# Mutating a Nanobody Against a Phage Head-Tail Joining Protein

The target is the phage head-tail joining protein from Oxalobacter, and the binder is a nanobody; each is numbered sequentially along the chain shown.

Target: MAFTVEQFNAVEKALANGLLEVDYGGKRVRYRSMDELLRVRNLMRSELTASGLISGGNSNRGPAALAIFSRD

Starting nanobody: QVQLQESGGGLVQPGGSLRLSCTASESDSVIKYMGWYRQISGKERELVARINFILGNIDYSDSVKGRFTITRDNTKNTVYLQMNSLKRGDTAVYYCNAQIFRNDIIRNIWGQGTQVTVSS

Modelled complex:
């Protein structure tokens, strides 16, 4: 079902280093091109954002000030 | 637009083998899953086997584990389903499915279906 933040971070690391091979917790997957890997990263970001596991422009969340407010 | 081209299928005796293939046309979309579902007469369409094209893991239904093997051509968007030790209960229409991501939308693309008949 769901991608993990760890998998997304692995893709981002591969992109940053210009690599076509991504290590997903010991399982290595090789992609055909940087364009393909970018599309994979966009898919993972889309799903993680929709599931709330990462923040991708969340305008509906309360601000961090609520955490400060709860201290009293 | 992604299109699926299926081949294989047919009539075989119990204990026989068949191989299905399916190719997705090239596009600027990303395949998340690709594989086969089947529809046994009078029942709902069910997963047979699929490959996660992003992570590489494979899912099989319990009813086909050890008998069916799904593989991928690493150079193109093609999957193969090797069906061994076929039983009468495997008689169904087998549909290739590709789940694709494009323009922030996941869509399911289905093949036309391939009849597999296991009969003596």
């Amino acid at each position: 079902m769901a991608f993990t933040v760890e998998q997304f971070n692995a893709v981002e690391k591969a992109l940053a280093n210009g690599l076509l091979e991504v290590d997903y917790g010991g399982k290595r997957v090789r992609y055909r091109s940087m364009d393909e890997l970018l599309r994979v990263r966009n898919l993972m970001r889309s799903e993680l954002t929709a599931s709330g596991l990462i923040s991708g422009g969340n305008s509906n969340r309360g601000p961090a000030a609520l955490a400060i407010f709860s201290r009293d | 637009q992604v299109q699926l081209q299926e081949s294989g299928g047919g009539l075989v005796q119990p204990g026989g083998s068949l191989r299905l293939s399916c190719t997705a046309s090239e596009s600027d979309s990303v395949i998340k899953y690709m594989g086969w579902y089947r529809q046994i007469s009078g029942k709902e369409r069910e997963l047979v086997a699929r490959i996660n094209f992003i992570l590489g893991n494979i899912d099989y239904s319990d009813s086909v584990k050890g008998r069916f093997t799904i593989t991928r051509d690493n150079t193109k968007n093609t999957v193969y389903l090797q069906m061994n030790s076929l039983k009468r209960g495997d008689t169904a229409v087998y549909y290739c499915n590709a789940q694709i991501f494009r323009n922030d939308i996941i869509r399911n693309i289905w093949g036309q279906g391939t009849q597999v008949t296991v009969s003596s």

Plausible as they are, the structures and binding effects described here are all computed predictions, not measurements.

## CDR2 beside K27

The model suggested that G56P left affinity for the target lower than before. G56, in the binder's CDR2, had made only slight contact with the target's K27. The proline mutant had no reliable predicted placement, so its new contacts cannot be read. Proline's rigidity may suit this position poorly. The starting design remained the current lead.

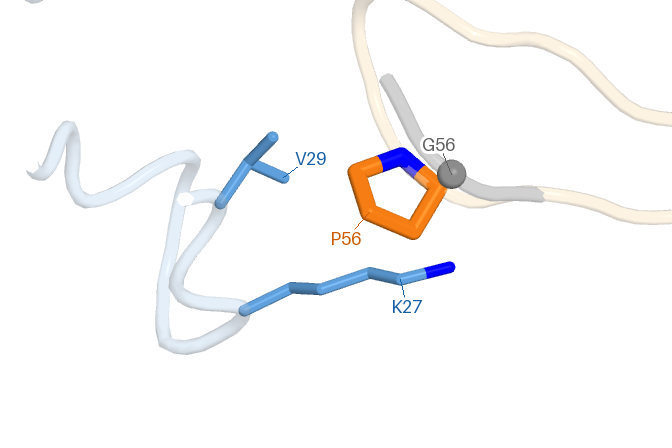
G56P laid onto the earlier design's pose, with the old side chain gray, the new one orange, and target residues K27 and V29 blue. Only one of the repeated predictions is pictured each time, with dashes for its possible hydrogen bonds; the description keeps to bonds found in a majority of the models.

## CDR1 and CDR3 over the target's helices

With D28Y, K32H and F101L combined, the binder was likely looser than the current lead. In CDR1, D28 had made a backbone hydrogen bond to the target's R39, while K32 had touched F3 and L43 and formed a salt bridge with E47. In CDR3, F101 had rested against N42, L43 and S46. None of the replacements had a dependable modelled position. Losing phenylalanine's broad aromatic surface may have hurt, but the three mutations cannot be separated. The lead stayed unchanged.

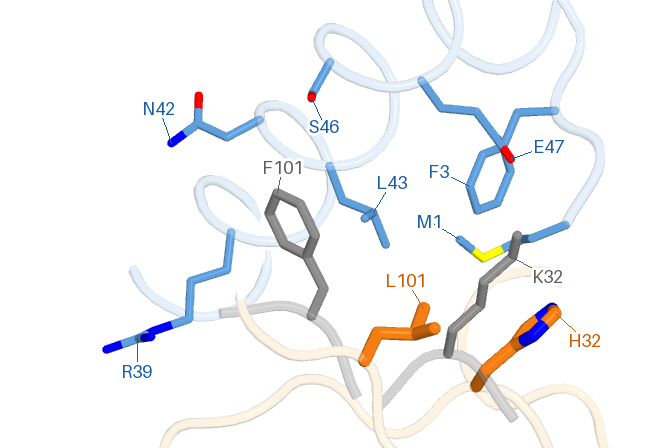
F101L and K32H, shown with target residues M1, F3, R39, N42, L43, S46 and E47.

Applied to this binder, V30Y was predicted to be neutral for binding the target. V30, in CDR1, had leaned on the target's R39; Y30 touched both E36 and R39. Elsewhere, the binder's F101 gained contact with R39, D104 with S46, and I106 with L43. Against that, E26 lost its salt bridge with R32, D28 its backbone hydrogen bond to R39, and I54 its contact with L43. These gains and losses may roughly have cancelled. The mutation was not carried forward.

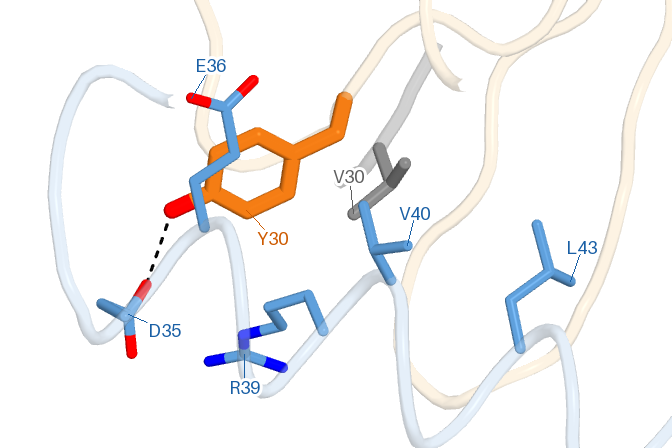
V30Y, shown with target residues D35, E36, R39, V40 and L43.

The way I see it, the triple mutant E26G, I54E and G56Y was a large loss for predicted binding. In CDR1, E26 had paired its negative charge with the target's R32. In CDR2, I54 had sat against F3, V40 and L43 and made a backbone hydrogen bond to Y31, while G56 had only grazed K27. The mutant's pose was too uncertain to show what replaced these contacts. A charged glutamate among nonpolar target residues is a plausible problem, though no single mutation can be blamed. The lead was kept.

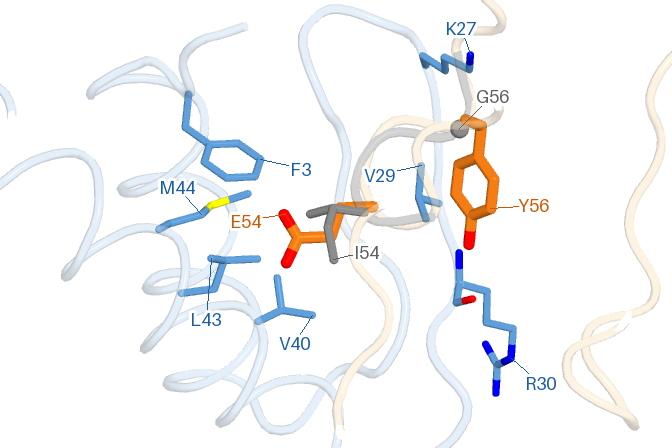
I54E and G56Y laid onto the earlier design's pose, shown with target residues F3, K27, V29, R30, V40, L43 and M44.

## CDR2 and CDR1, from K27 to L43

My guess is that G56A strengthened binding, as the prediction ranked it above the current lead. Where G56 had only brushed the target's K27, A56 made a backbone hydrogen bond to it. The binder's E26 lost its salt bridge with R32 in the same model. The new hydrogen bond may have outweighed that loss, and alanine adds very little bulk. G56A was carried forward, making this mutant the current lead.

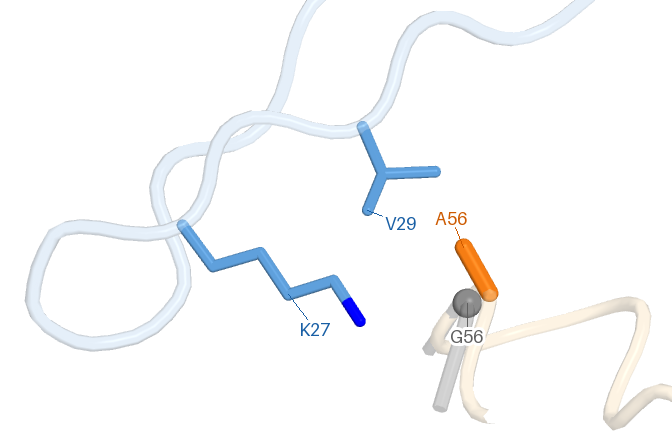
G56A, shown with target residues K27 and V29.

The model suggested that K32Y left affinity for the target lower than before. K32 had touched F3 and L43 and formed a salt bridge with the target's E47. Y32 kept the two hydrophobic neighbors but, being uncharged, lost the salt bridge. Other changes looked helpful: the binder's I106 gained contact with L43, and its R72 no longer sat close to the like-charged R32. The contacts therefore do not settle why the mutant fared worse. It was set aside.

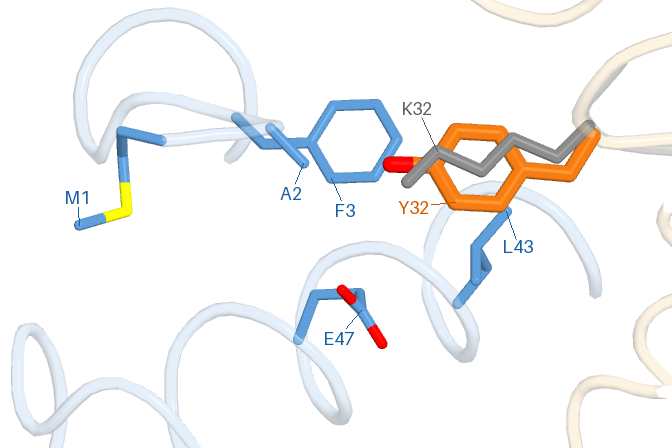
K32Y, shown with target residues M1, A2, F3, L43 and E47.

With L55Y, the binder was likely much looser than the current lead. L55, in CDR2, had nestled against the target's F3, Q7 and Y24, and its backbone had hydrogen-bonded to K27. No trustworthy pose was predicted for Y55. Tyrosine is larger than leucine and carries a polar hydroxyl, either of which may be unwelcome here. The lead kept L55.

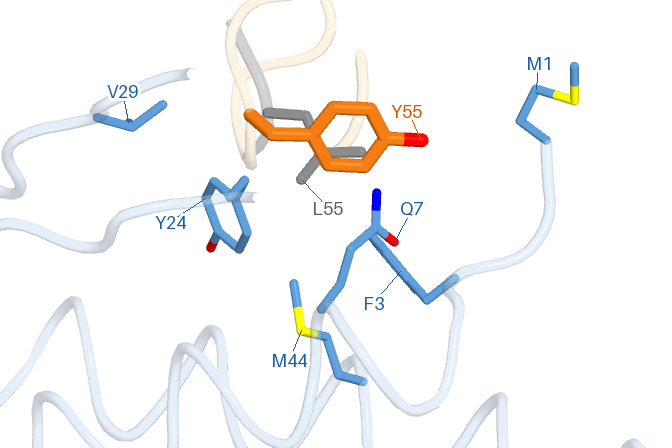
L55Y, shown with target residues M1, F3, Q7, Y24, V29 and M44.

Applied to this binder, V30L was predicted to be strongly beneficial for binding the target. V30 had touched only R39, whereas L30 contacted R39, V40 and L43. Leucine's slightly larger nonpolar side chain probably suits the hydrophobic V40 and L43. V30L joined G56A in the new current lead.

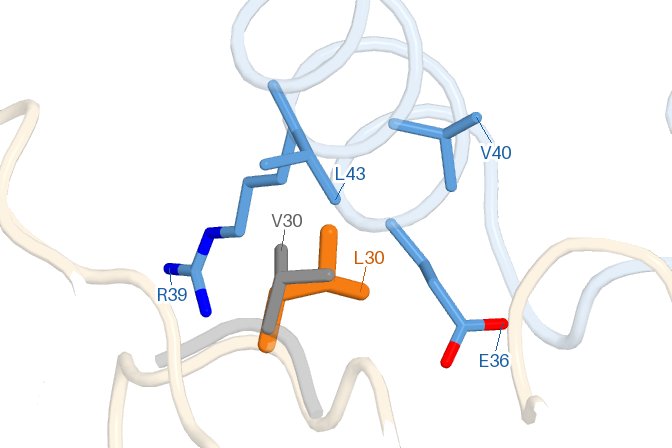
V30L, shown with target residues E36, R39, V40 and L43.

## CDR1 and CDR3 around R39 and L43

The way I see it, the combination of D28R, F101L and I106L was a loss for predicted binding. In this lead, D28 made both a backbone hydrogen bond and a salt bridge to the target's R39. R28 kept the first but not the second. L101 had no lasting contact where F101 had covered N42, L43 and S46, although L106 settled on L43, which I106 had scarcely met. The binder's L30 gained E36 but lost L43, and I54 also lost L43. Placing arginine near the like-charged R39 may have contributed, but the mutations were not tested apart. None was kept.

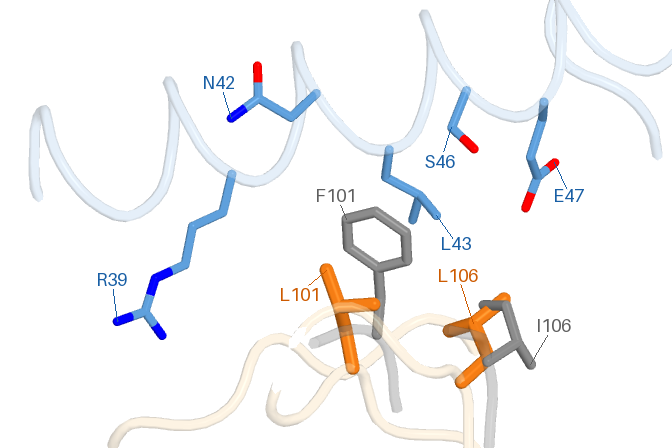
F101L and I106L, shown with target residues R39, N42, L43, S46 and E47.

My guess is that L30I weakened binding, in line with its lower predicted rank. I30 retained L30's contacts with the target's R39, V40 and L43, and added E36. The contacts thus do not explain the result. Leucine and isoleucine are equally large but differently branched, so side-chain shape may matter. L30 stayed in the lead.

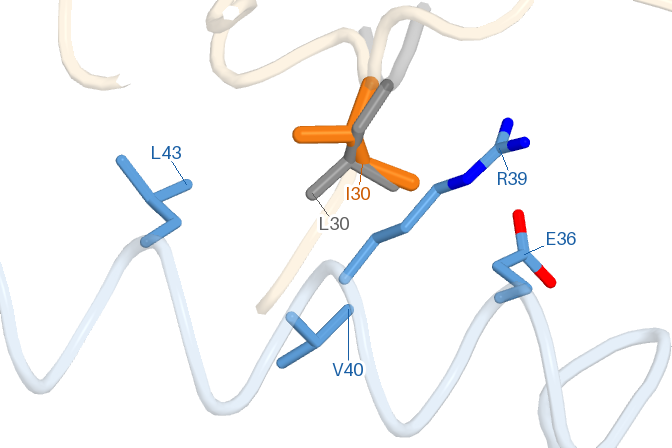
L30I, shown with target residues E36, R39, V40 and L43.

The model suggested that K32I, N57Y and R102L together left affinity for the target higher than before. In CDR1, K32 had touched F3 and L43 and paired with E47; I32 gave up that salt bridge and lay against M1 and L43. In CDR2, N57 had made only glancing contact with M1 and K27, while Y57 settled on M1. In CDR3, neither R102 nor L102 held a stable target contact. Added nonpolar surface near M1 may have helped, but credit cannot be divided among the three. All were carried into the new current lead.

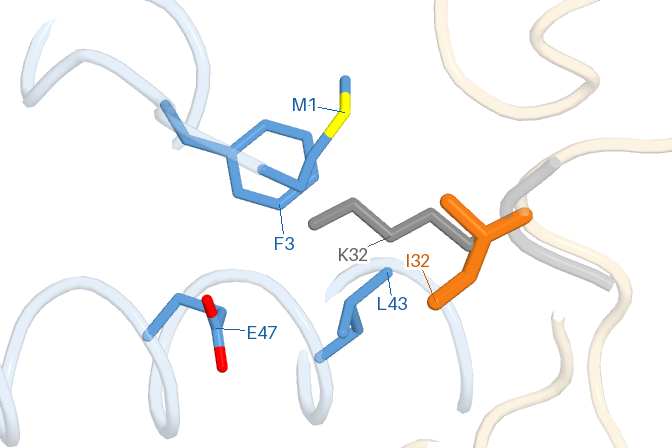
K32I, shown with target residues M1, F3, L43 and E47.

With L30E, Y57R and F101Y combined, the binder was likely much looser than the current lead. L30 had contacted the target's R39, V40 and L43; Y57 had contacted M1; and F101 had contacted N42, L43 and S46. The prediction gave no confident arrangement for the replacements. Putting charged side chains where L30 and Y57 had met nonpolar residues may have been costly, though the share of each mutation is unknown. The lead was unchanged.

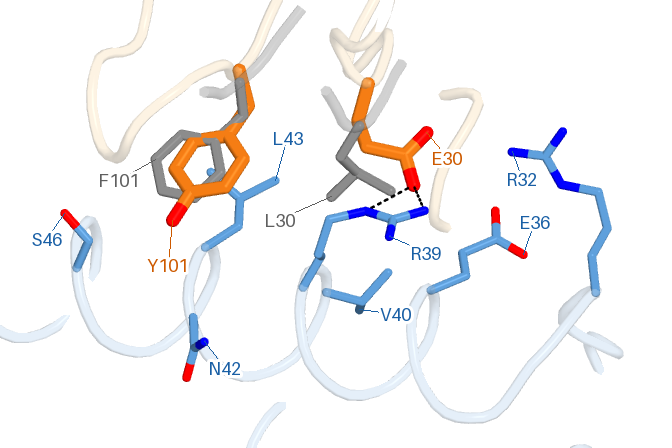
L30E and F101Y, shown with target residues R32, E36, R39, V40, N42, L43 and S46.

## CDR2 and CDR1 near M1 and K27

Applied to this binder, N52S was predicted to be strongly detrimental to binding the target. N52, in CDR2, had only skimmed the target's M1, and the smaller S52 made no lasting contact. The binder's Y57 gained contact with K27, but L55 and A56 both lost their backbone hydrogen bonds to that residue. Those two losses may explain much of the decline. N52 was retained.

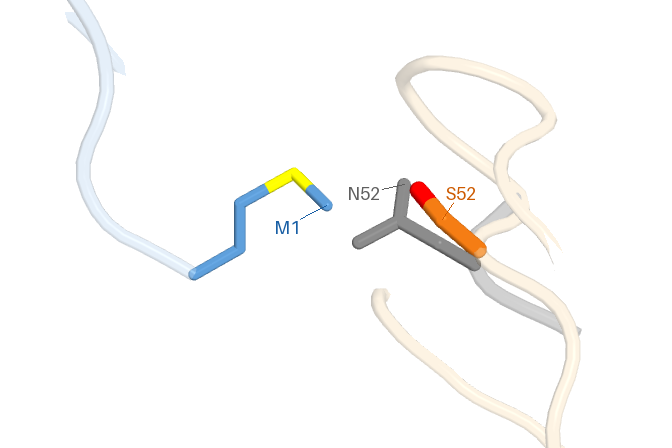
N52S, shown with target residue M1.

The way I see it, Y33R was a loss for predicted binding. Y33, in CDR1, had lain against the target's M1, and R33 still did. Meanwhile, the binder's L55 lost its backbone hydrogen bond to K27. Arginine's charge may also suit nonpolar M1 less well than tyrosine's aromatic ring. The lead kept Y33.

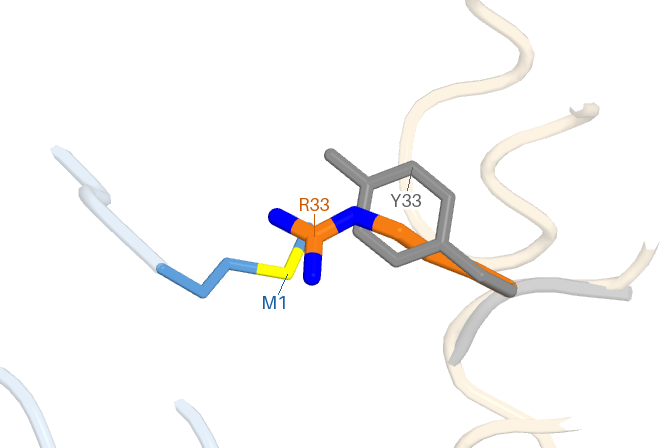
Y33R, shown with target residue M1.

My guess is that L55M weakened binding, as the prediction placed it below the current lead. M55 still met the target's Q7 and Y24 but lost F3, along with the backbone hydrogen bond to K27. The neighboring A56 lost its own backbone hydrogen bond to K27 as well. These losses offer a plausible reason for the result. L55 remained.

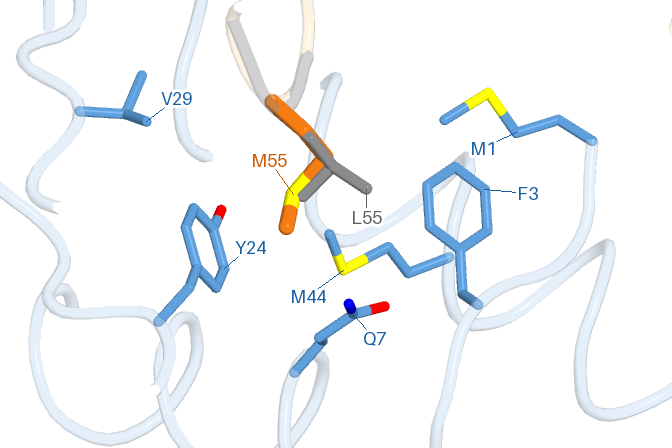
L55M, shown with target residues M1, F3, Q7, Y24, V29 and M44.

The model suggested that D28S, I54F and L55F together left affinity for the target far lower than before. D28 had held R39 by a salt bridge and a backbone hydrogen bond. I54 had filled in against F3, V40 and L43 and made a backbone hydrogen bond to Y31, while L55 had met F3, Q7 and Y24 and made one to K27. No replacement had a reliable pose. Serine cannot supply aspartate's charge, and phenylalanine is bulkier than either aliphatic residue, but the mutations' effects cannot be separated. The lead stood.

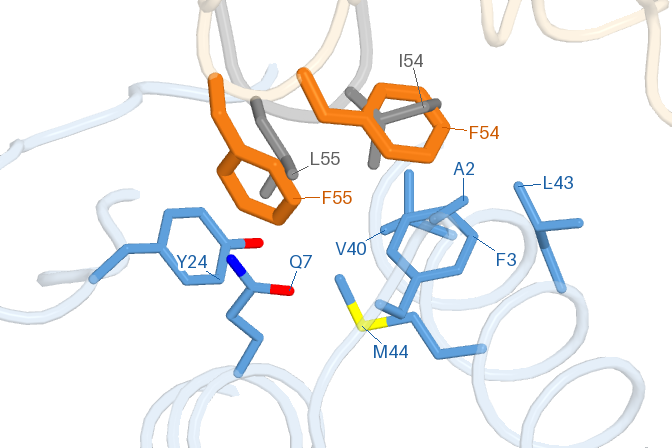
L55F and I54F, shown with target residues A2, F3, Q7, Y24, V40, L43 and M44.

The best design overall was therefore the mutant carrying G56A, V30L, K32I, N57Y and R102L, predicted to bind far more tightly than the starting nanobody.

Final nanobody: QVQLQESGGGLVQPGGSLRLSCTASESDSLIIYMGWYRQISGKERELVARINFILAYIDYSDSVKGRFTITRDNTKNTVYLQMNSLKRGDTAVYYCNAQIFLNDIIRNIWGQGTQVTVSS

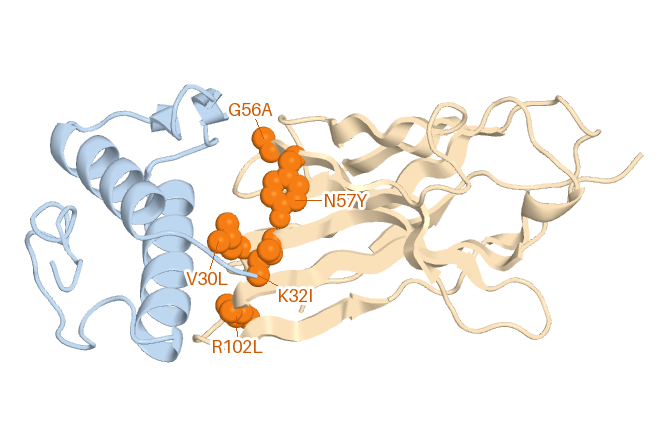
The whole final complex, with the target pale blue, the binder pale orange, and side chains that differ from the start shown as orange spheres.

## What this target wants from a binder

The predictions favor a mostly nonpolar binder surface against the target's F3, V40 and L43. Binder position 30 favors leucine: valine and isoleucine ranked lower, and tyrosine only matched valine. Position 55 favors leucine over methionine or tyrosine; phenylalanine there failed only in company. Isoleucine at 54 fits the same pattern, although its replacements were never tested alone.

Beside K27, position 56 favors alanine over glycine or proline, and the backbone hydrogen bonds from 55 and 56 seem worth preserving. Asparagine at 52 is also favored over serine, despite its slight contact. Near M1, the predictions favor tyrosine over arginine at 33. Isoleucine at 32 and tyrosine at 57 belong to the best design, but their separate contributions are unknown; tyrosine at 32 ranked below lysine.

Aspartate at 28, facing R39, and phenylalanine at 101, over N42, L43 and S46, look worth keeping, though every test of them involved other mutations. What to avoid, on these predictions, is proline at 56 and swaps at 55 that disturb leucine's fit. More tentatively, the same goes for charged side chains at 30 or 54 and a positive charge at 28.